Engineer: The target is a DUF86 domain-containing protein from Acidimicrobiia, and the starting design is an 82-residue minibinder.

Target sequence: MTPAGPDREVVGRRLRALDDALADLEILRDVSVDRLRAEPLTRAAAERLLQVVVDLAIDVNAHLVVTALGRAPATGRESFTLLVDVGAIDQELADRLAPSAGLRNVLVHRYTDIRVELVAAAIGPVLDDFAAYVRAVATHIA

Starting binder: NPFEKFIKKVEEDIIKFLEEIEKLIEDFEKKDGKDAEKDLEEFLYYVDMYISDFDLRLLHAIVVYLQAKRDDDKKDDKDDKK

Here is the predicted structure of the unmutated complex.
Amino acid sequence: MTPAGPDREVVGRRLRALDDALADLEILRDVSVDRLRAEPLTRAAAERLLQVVVDLAIDVNAHLVVTALGRAPATGRESFTLLVDVGAIDQELADRLAPSAGLRNVLVHRYTDIRVELVAAAIGPVLDDFAAYVRAVATHIA
Amino acid sequence: NPFEKFIKKVEEDIIKFLEEIEKLIEDFEKKDGKDAEKDLEEFLYYVDMYISDFDLRLLHAIVVYLQAKRDDDKKDDKDDKK
């Protein structure tokens, strides 16, 4: 349940947190698969940052969708799709972002072995697509 | 050294989190109980927000440590080359 703060302030706070997470993830952009295998702390940080980026975006999506459309998204994937109807992102960006809900679902189940190759491969696209996401949503709420 | 900086940063983040929770508990204790369900929902919302903030600060501290450790390793490798 969202408290009685201004809706723009809540979304803005989460977008700043998302920017911060992306800045930290950027440090790992070129991390190799071999490094992820050899360095458990680096692997854990990469996995957790990927999860956090997607979770923050889904939280923002839910807020925007409820505000504009009067209903909550049923899934994280739907939350990106409905942002097109809200007018916050275009269809091409939504199509690139929606699969990240699947990645997030795998990462949340911390006892599931995710292959380090998938972690390494996800970092670049997540950085690029979620930077575009932040820009689009920030413009929308301005 | 990077590890000492990391431990100090984590310590500061833990203290900040505990202060935020303590203040939240104090504010909750001042409620008169007339709308207890609403008061609890608000309380749990802020608890979740502070947990999320702390998680991000910890991740940042880890990344800063990893970067500093990597910089030290590169420095040692250069010193070892002859």

What does the site look like?

Analyst: It is mostly helical, with hydrophobic side chains set among charged ones, and the binder's second helix lies against it. The structures are computed, so every effect on binding is a prediction, not a measurement.

Engineer: Take L66Y+R70W, on that helix. Binder L66 rests against target L41 and T42, and R70 against target R35.

Analyst: This mutant is predicted to weaken binding greatly. It has no reliable placement on the target, so contacts cannot explain why. The larger rings may crowd the site, but neither can be blamed alone.

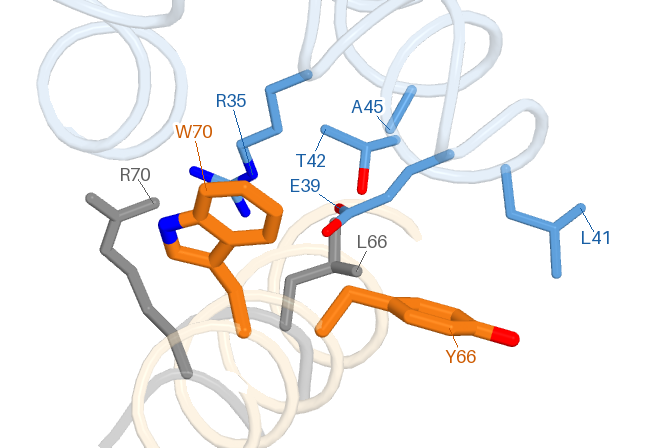
L66Y+R70W near target R35, L41 and T42, with old side chains gray, new ones orange and target residues blue. Each close-up shows one of several predicted models, with close polar atoms joined by dashes; the description keeps to bonds found in a majority of the models.

Engineer: What about L56I? That binder leucine touches target A17 and V52.

Analyst: Predicted binding is about the same, so the start remains the running best. Isoleucine keeps the V52 contact and loses A17, suggesting some tolerance for a differently branched side chain of equal size.

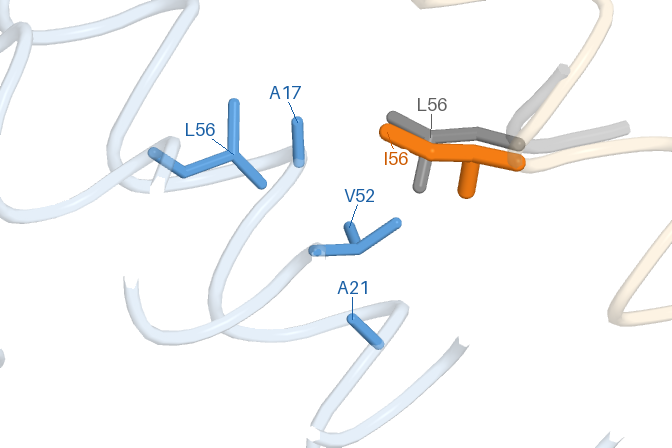
L56I beside target A17 and V52.

Engineer: And R70Y? The binder's arginine lies against target R35, another positive residue.

Analyst: It is expected to help, and becomes the running best. Tyrosine still leans on R35, probably with the charge repulsion relieved. The binder also shifts: its Q67 and the backbone of L66 hydrogen-bond to R35, and its L59 reaches target A45, while some packing against target L41 and D24 is lost.

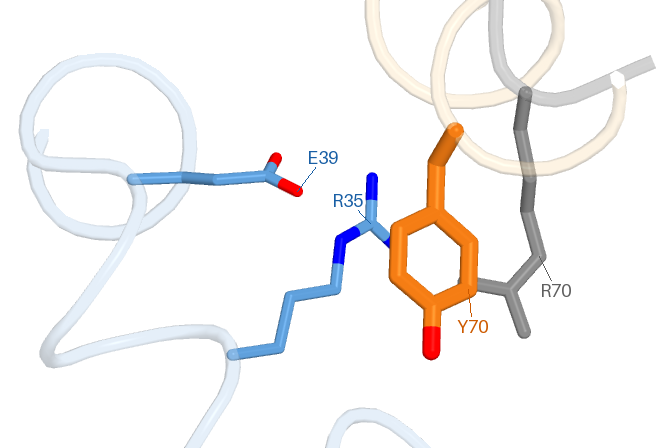
R70Y beside target R35 and E39.

Engineer: How does Y45W+L56Y fare? Binder Y45 grazes target V10, and binder L56 meets target A17 and V52.

Analyst: The pair is expected to hurt badly, leaving no dependable bound arrangement. Tyrosine may be too large for the space by A17 and V52, though the tryptophan could also be responsible.

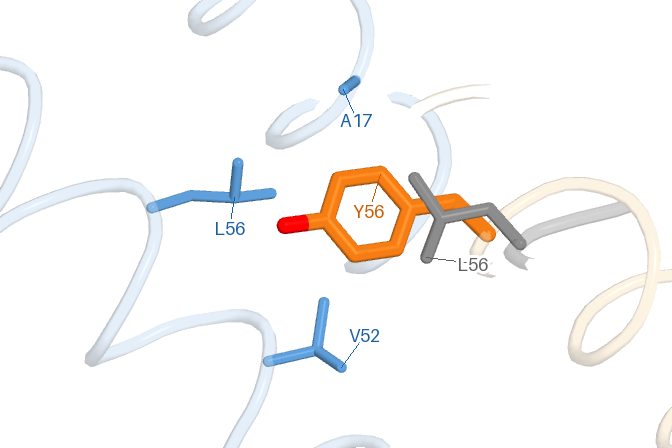
L56Y among target A17, V52 and L56.

Engineer: Consider H60R. The binder's histidine lies against target D24 and hydrogen-bonds to it.

Analyst: On this design, it is predicted to weaken binding sharply. The binder's position becomes uncertain, so contacts offer no explanation, even though arginine beside aspartate looks chemically reasonable.

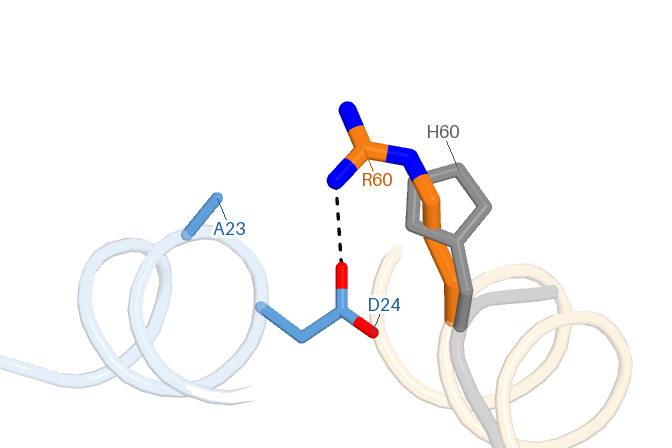
H60R near target A23 and D24.

Engineer: What of D55E+L56I? Binder D55 forms a salt bridge with target R48, and its neighbor still touches target A17 and V52.

Analyst: Together they are predicted to strengthen binding, and both carry forward. E55 keeps the bridge, I56 contacts target A17, D20, A21 and V52, and binder V63 gains target L28, while binder L59 loses target A45. Glutamate's extra length may let the helix settle differently. L56I was neutral earlier, but D55E has no separate test, so the credit stays with the pair.

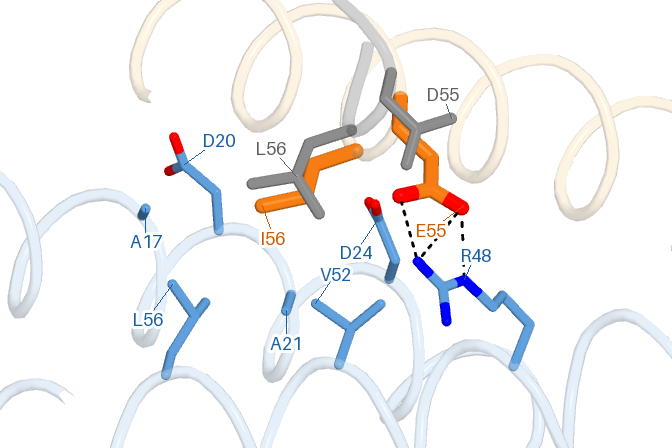
D55E+L56I with target A17, D20, A21, R48 and V52.

Engineer: Next is Y45D+Y70H. Binder Y45 sits against target V10, and Y70 against target R35.

Analyst: Expected binding hardly moves, and neither change is kept. D45 finds no lasting partner, while H70 stays against R35 and hydrogen-bonds to it and to target E39. A gain might offset a loss, or both changes might matter little.

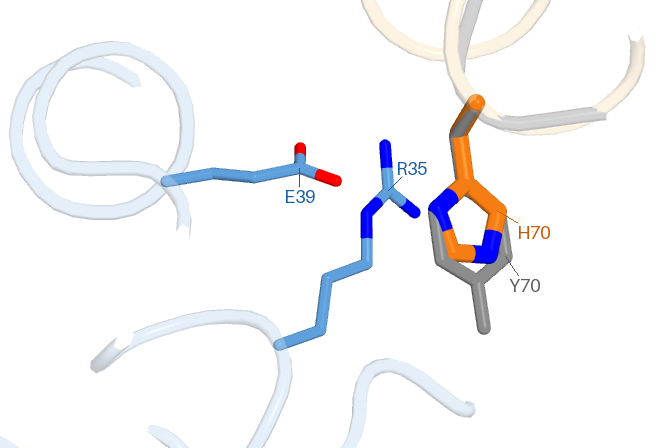
Y70H beside target R35 and E39.

Engineer: What happens with L59V? This binder leucine nestles against target R48 and L49.

Analyst: It is expected to hurt severely, and no trustworthy complex emerges. Valine is hydrophobic too, but shorter and less favorable in a helix, so leucine's reach or its support of the helix probably matters.

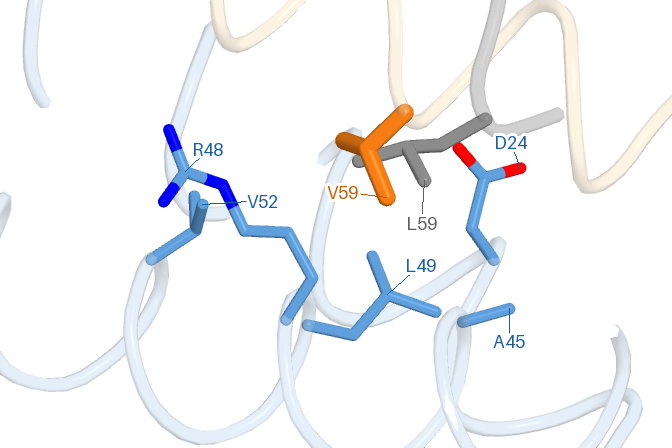
L59V facing target A45, R48 and L49.

Engineer: And Y45D+V63A? Binder Y45 touches target V10, while V63 fits against target I27 and L28.

Analyst: This mutant is predicted to weaken binding greatly, with no clear docking position. Since Y45D was tolerated alongside Y70H, suspicion falls on alanine leaving a hydrophobic patch underfilled, although V63A is not isolated.

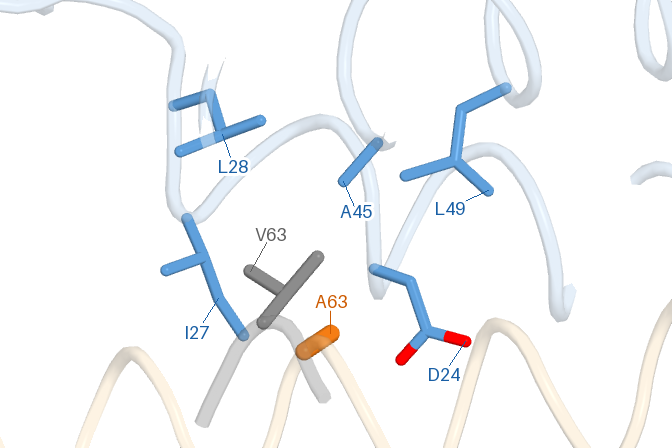
V63A near target I27 and L28.

Engineer: How about S52Y+L59E? Binder S52 just brushes the target's L56, and binder L59 contacts target R48 and L49.

Analyst: These changes are expected to hurt a great deal, and the binder cannot be placed reliably. Burying a charge near L49 may be costly despite the nearby R48. That fits a need for leucine here, but the added tyrosine could also clash.

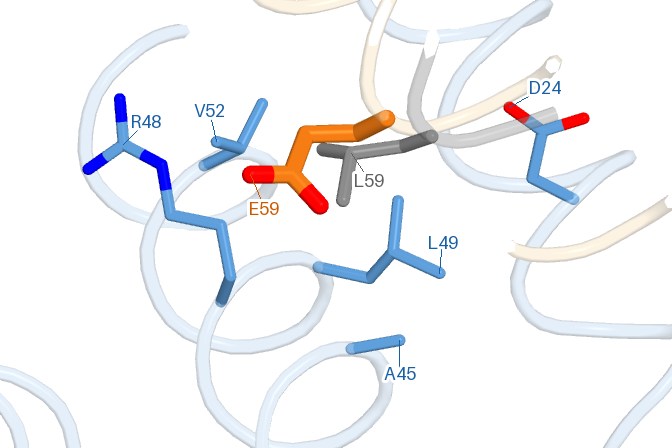
L59E facing target R48, L49 and V52.

Engineer: Take Y50D. This binder tyrosine has no consistent contact with the target.

Analyst: The change is predicted to strengthen binding and joins the running best. D50 forms a salt bridge with target R13, and binder Y45 gains packing and a hydrogen bond with target H63. The likely benefit is that an idle position now complements a nearby positive charge.

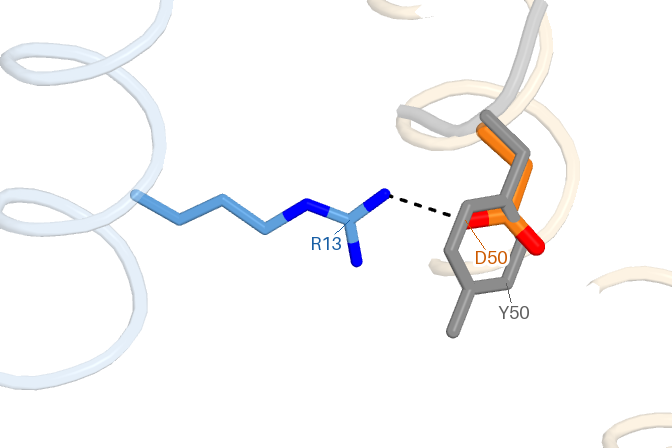
Y50D beside target R13.

Engineer: What does S52V do? The binder's serine now skims target R14 and L56.

Analyst: Little difference in binding is predicted, so serine stays. Valine only grazes target A17 and L56, and binder Y45 loses its contacts with target H63. The added hydrophobic surface seems too loosely engaged to contribute.

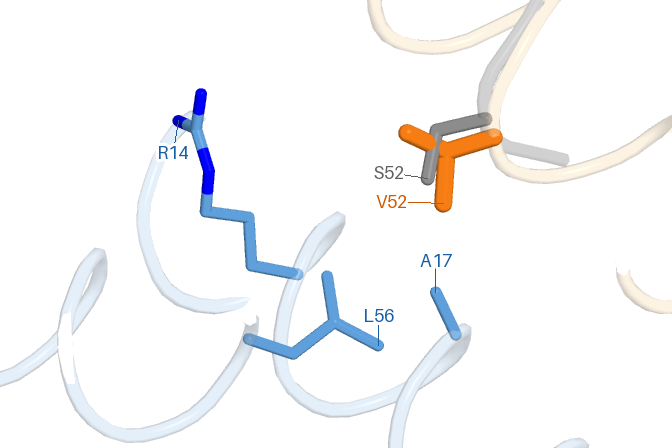
S52V near target R14, A17 and L56.

Engineer: Then E12K+Y45D? E12, on the binder's first helix, has no regular target partner. Binder Y45 touches target V10 and H63, hydrogen-bonding to the latter.

Analyst: The pair is expected neither to help nor to hurt, and is set aside. K12 stays unengaged, while D45 forms a salt bridge with target R14, perhaps an even trade for the tyrosine's contacts.

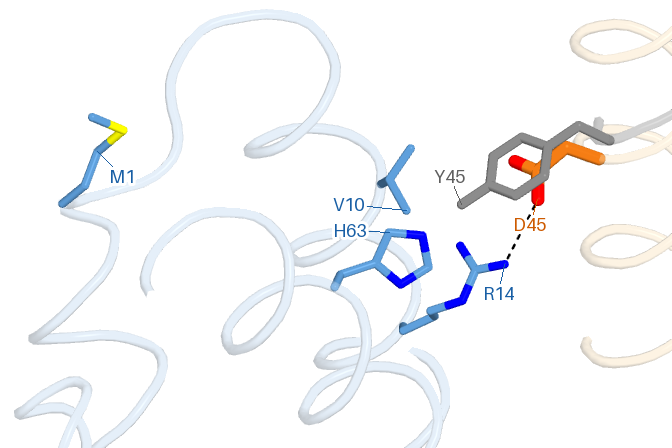
Y45D among target V10, R14 and H63.

Engineer: Consider L66H. The binder's leucine lies against target L41 and T42, and its backbone hydrogen-bonds to target R35.

Analyst: That is predicted to weaken binding. Histidine retains only L41, and binder H60 loses its backbone hydrogen bond with target D24, although packing increases at target A45 and R48. A polar ring probably fits this patch less well than leucine.

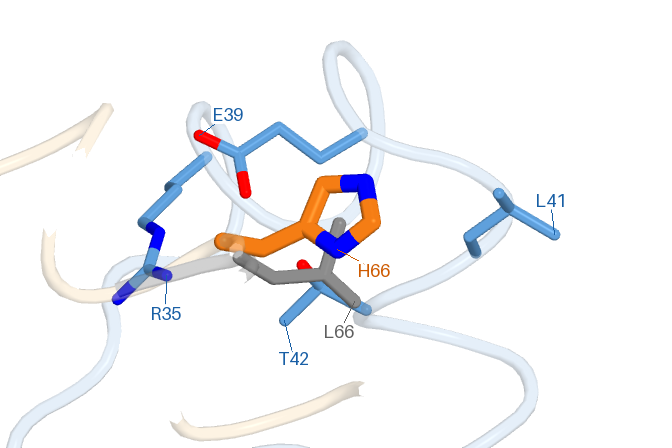
L66H near target R35, L41 and T42.

Engineer: What about E19K+Y45D? Binder E19, also on the first helix, makes no persistent target contact, and Y45 still meets target V10 and H63.

Analyst: Predicted binding stays level, and the running best stands. Neither new side chain holds a target contact. The bridge from D45 to target R14 therefore appears in only some settings, and the tyrosine seems dispensable.

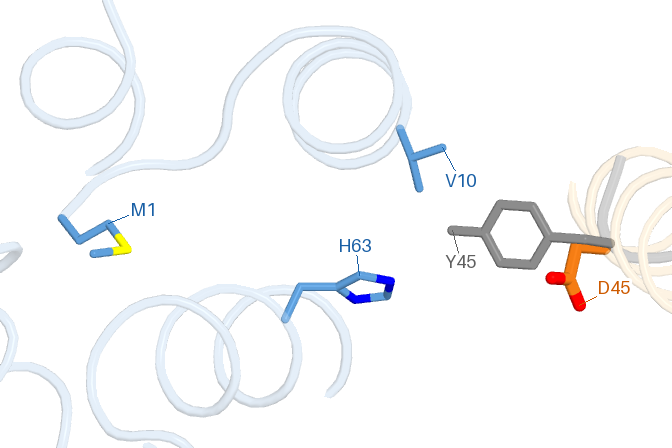
Y45D with target M1, V10 and H63.

Engineer: And Y45D+Y46N? Binder Y45 has those same partners, while Y46 lightly brushes target E9, V10 and R13.

Analyst: This combination is expected to help, and both changes are kept. D45 bridges to target R14, and N46 hydrogen-bonds to R13. Small polar side chains plausibly suit these arginines. Y45D brought no gain in its other pairings, which points toward N46 or cooperation between them, without separating those possibilities.

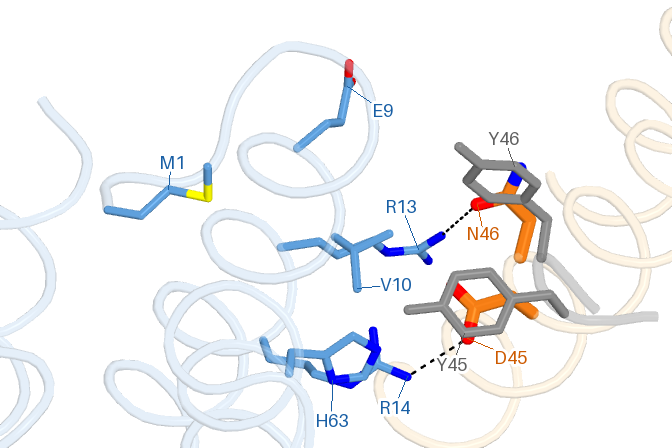
Y45D+Y46N near target V10, R13 and R14.

Engineer: How does H60R fare on this running best? The binder's histidine contacts target D24, with side-chain and backbone hydrogen bonds.

Analyst: Here binding is predicted to be essentially unchanged, and histidine stays. Arginine forms a salt bridge with D24 and rests against it and target I27. The same change was expected to hurt badly before, so the contacts acquired since may make the interface more tolerant.

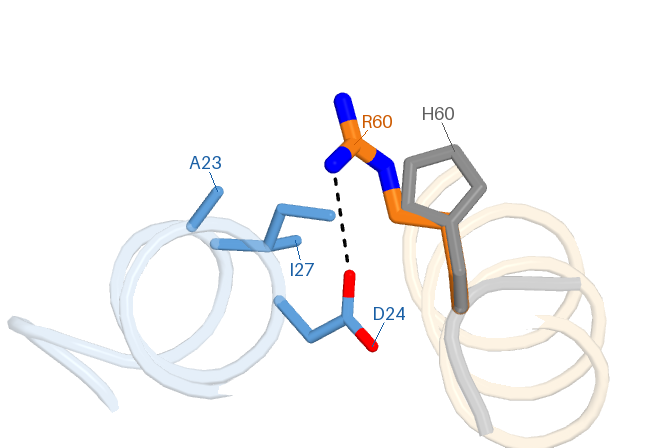
H60R beside target D24 and I27.

Engineer: What of D48K? That binder aspartate has no stable partner on the target.

Analyst: No real effect on binding is expected, and it is not kept. Lysine makes a salt bridge with target D59 but also approaches target R14, so attraction and repulsion may cancel.

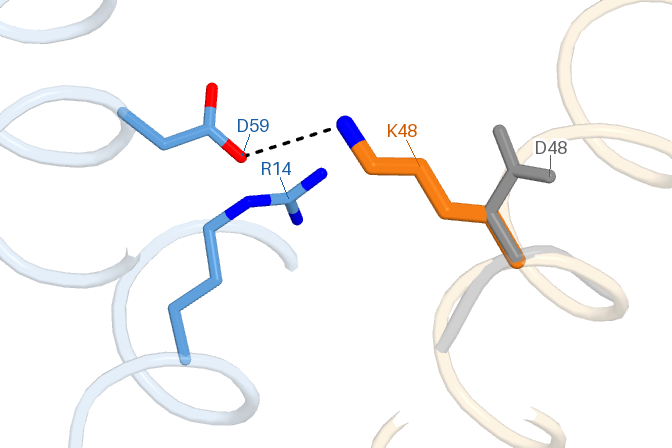
D48K with target R14 and D59.

Engineer: And Y70K? The binder's tyrosine leans on target R35.

Analyst: Lysine is predicted to weaken binding. It still touches R35 but brings like charges together, and binder L66 loses its backbone hydrogen bond to R35, despite added packing at target L41 and R48. As with the original arginine, repulsion is the likely cost.

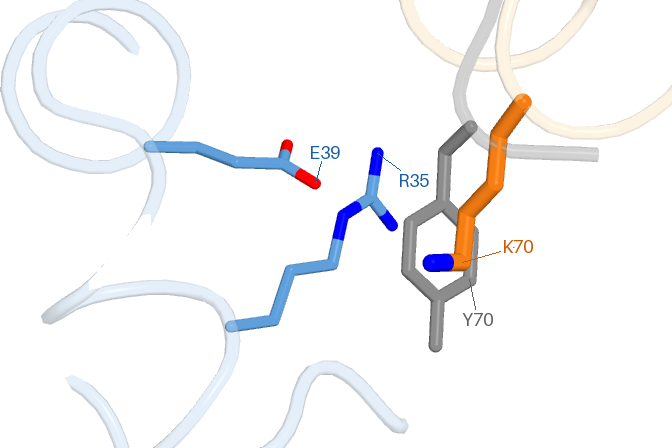
Y70K beside target R35 and E39.

Engineer: Which design comes out best overall?

Analyst: The one carrying Y45D+Y46N+Y50D+D55E+L56I+R70Y. Together these changes are predicted to strengthen binding greatly over the start, and the interface is modelled with confidence.

Final binder: NPFEKFIKKVEEDIIKFLEEIEKLIEDFEKKDGKDAEKDLEEFLDNVDMDISDFEIRLLHAIVVYLQAKYDDDKKDDKDDKK

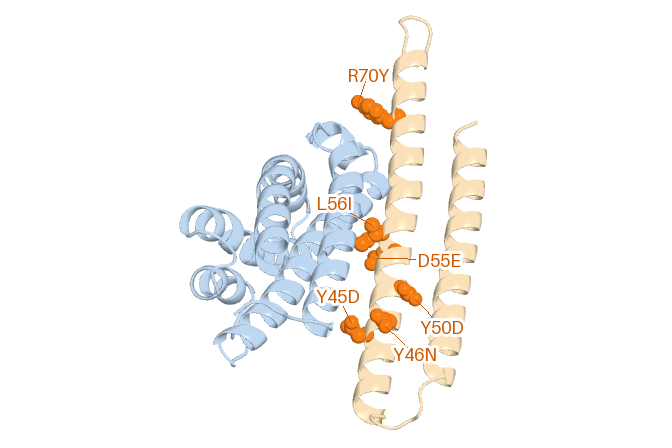
The whole final complex, with the target pale blue, the binder pale orange and side chains that differ from the start as orange spheres.

Engineer: So what does this target want from a binder?

Analyst: The predictions favor a helix whose chemistry follows the site along its length. At one end, they favor acidic and small polar residues facing target R13 and R14: binder D45, N46, D50 and D53, with M49 lying against both arginines. Binder E55 then pairs with target R48.

Farther along, they favor aliphatic side chains of matching size. Binder I56 sits by target A17, A21 and V52, binder L59 by target A45, R48 and L49, binder V63 by target I27 and L28, and binder L66 by target L41 and T42. Binder H60 supplies hydrogen bonding to target D24, with arginine tolerated there only in the later design. At the far end, target R35 is best met by uncharged partners, namely binder Q67, the L66 backbone and a ring such as Y70.

The predictions argue against a positive charge at binder position 70, a shorter side chain at 59 and histidine at 66. Less certainly, because those changes came in pairs, they discourage large aromatics at 56 and 66, a charge at 59 and alanine at 63. A new salt bridge is not automatically expected to help, particularly when it replaces other contacts or brings like charges together.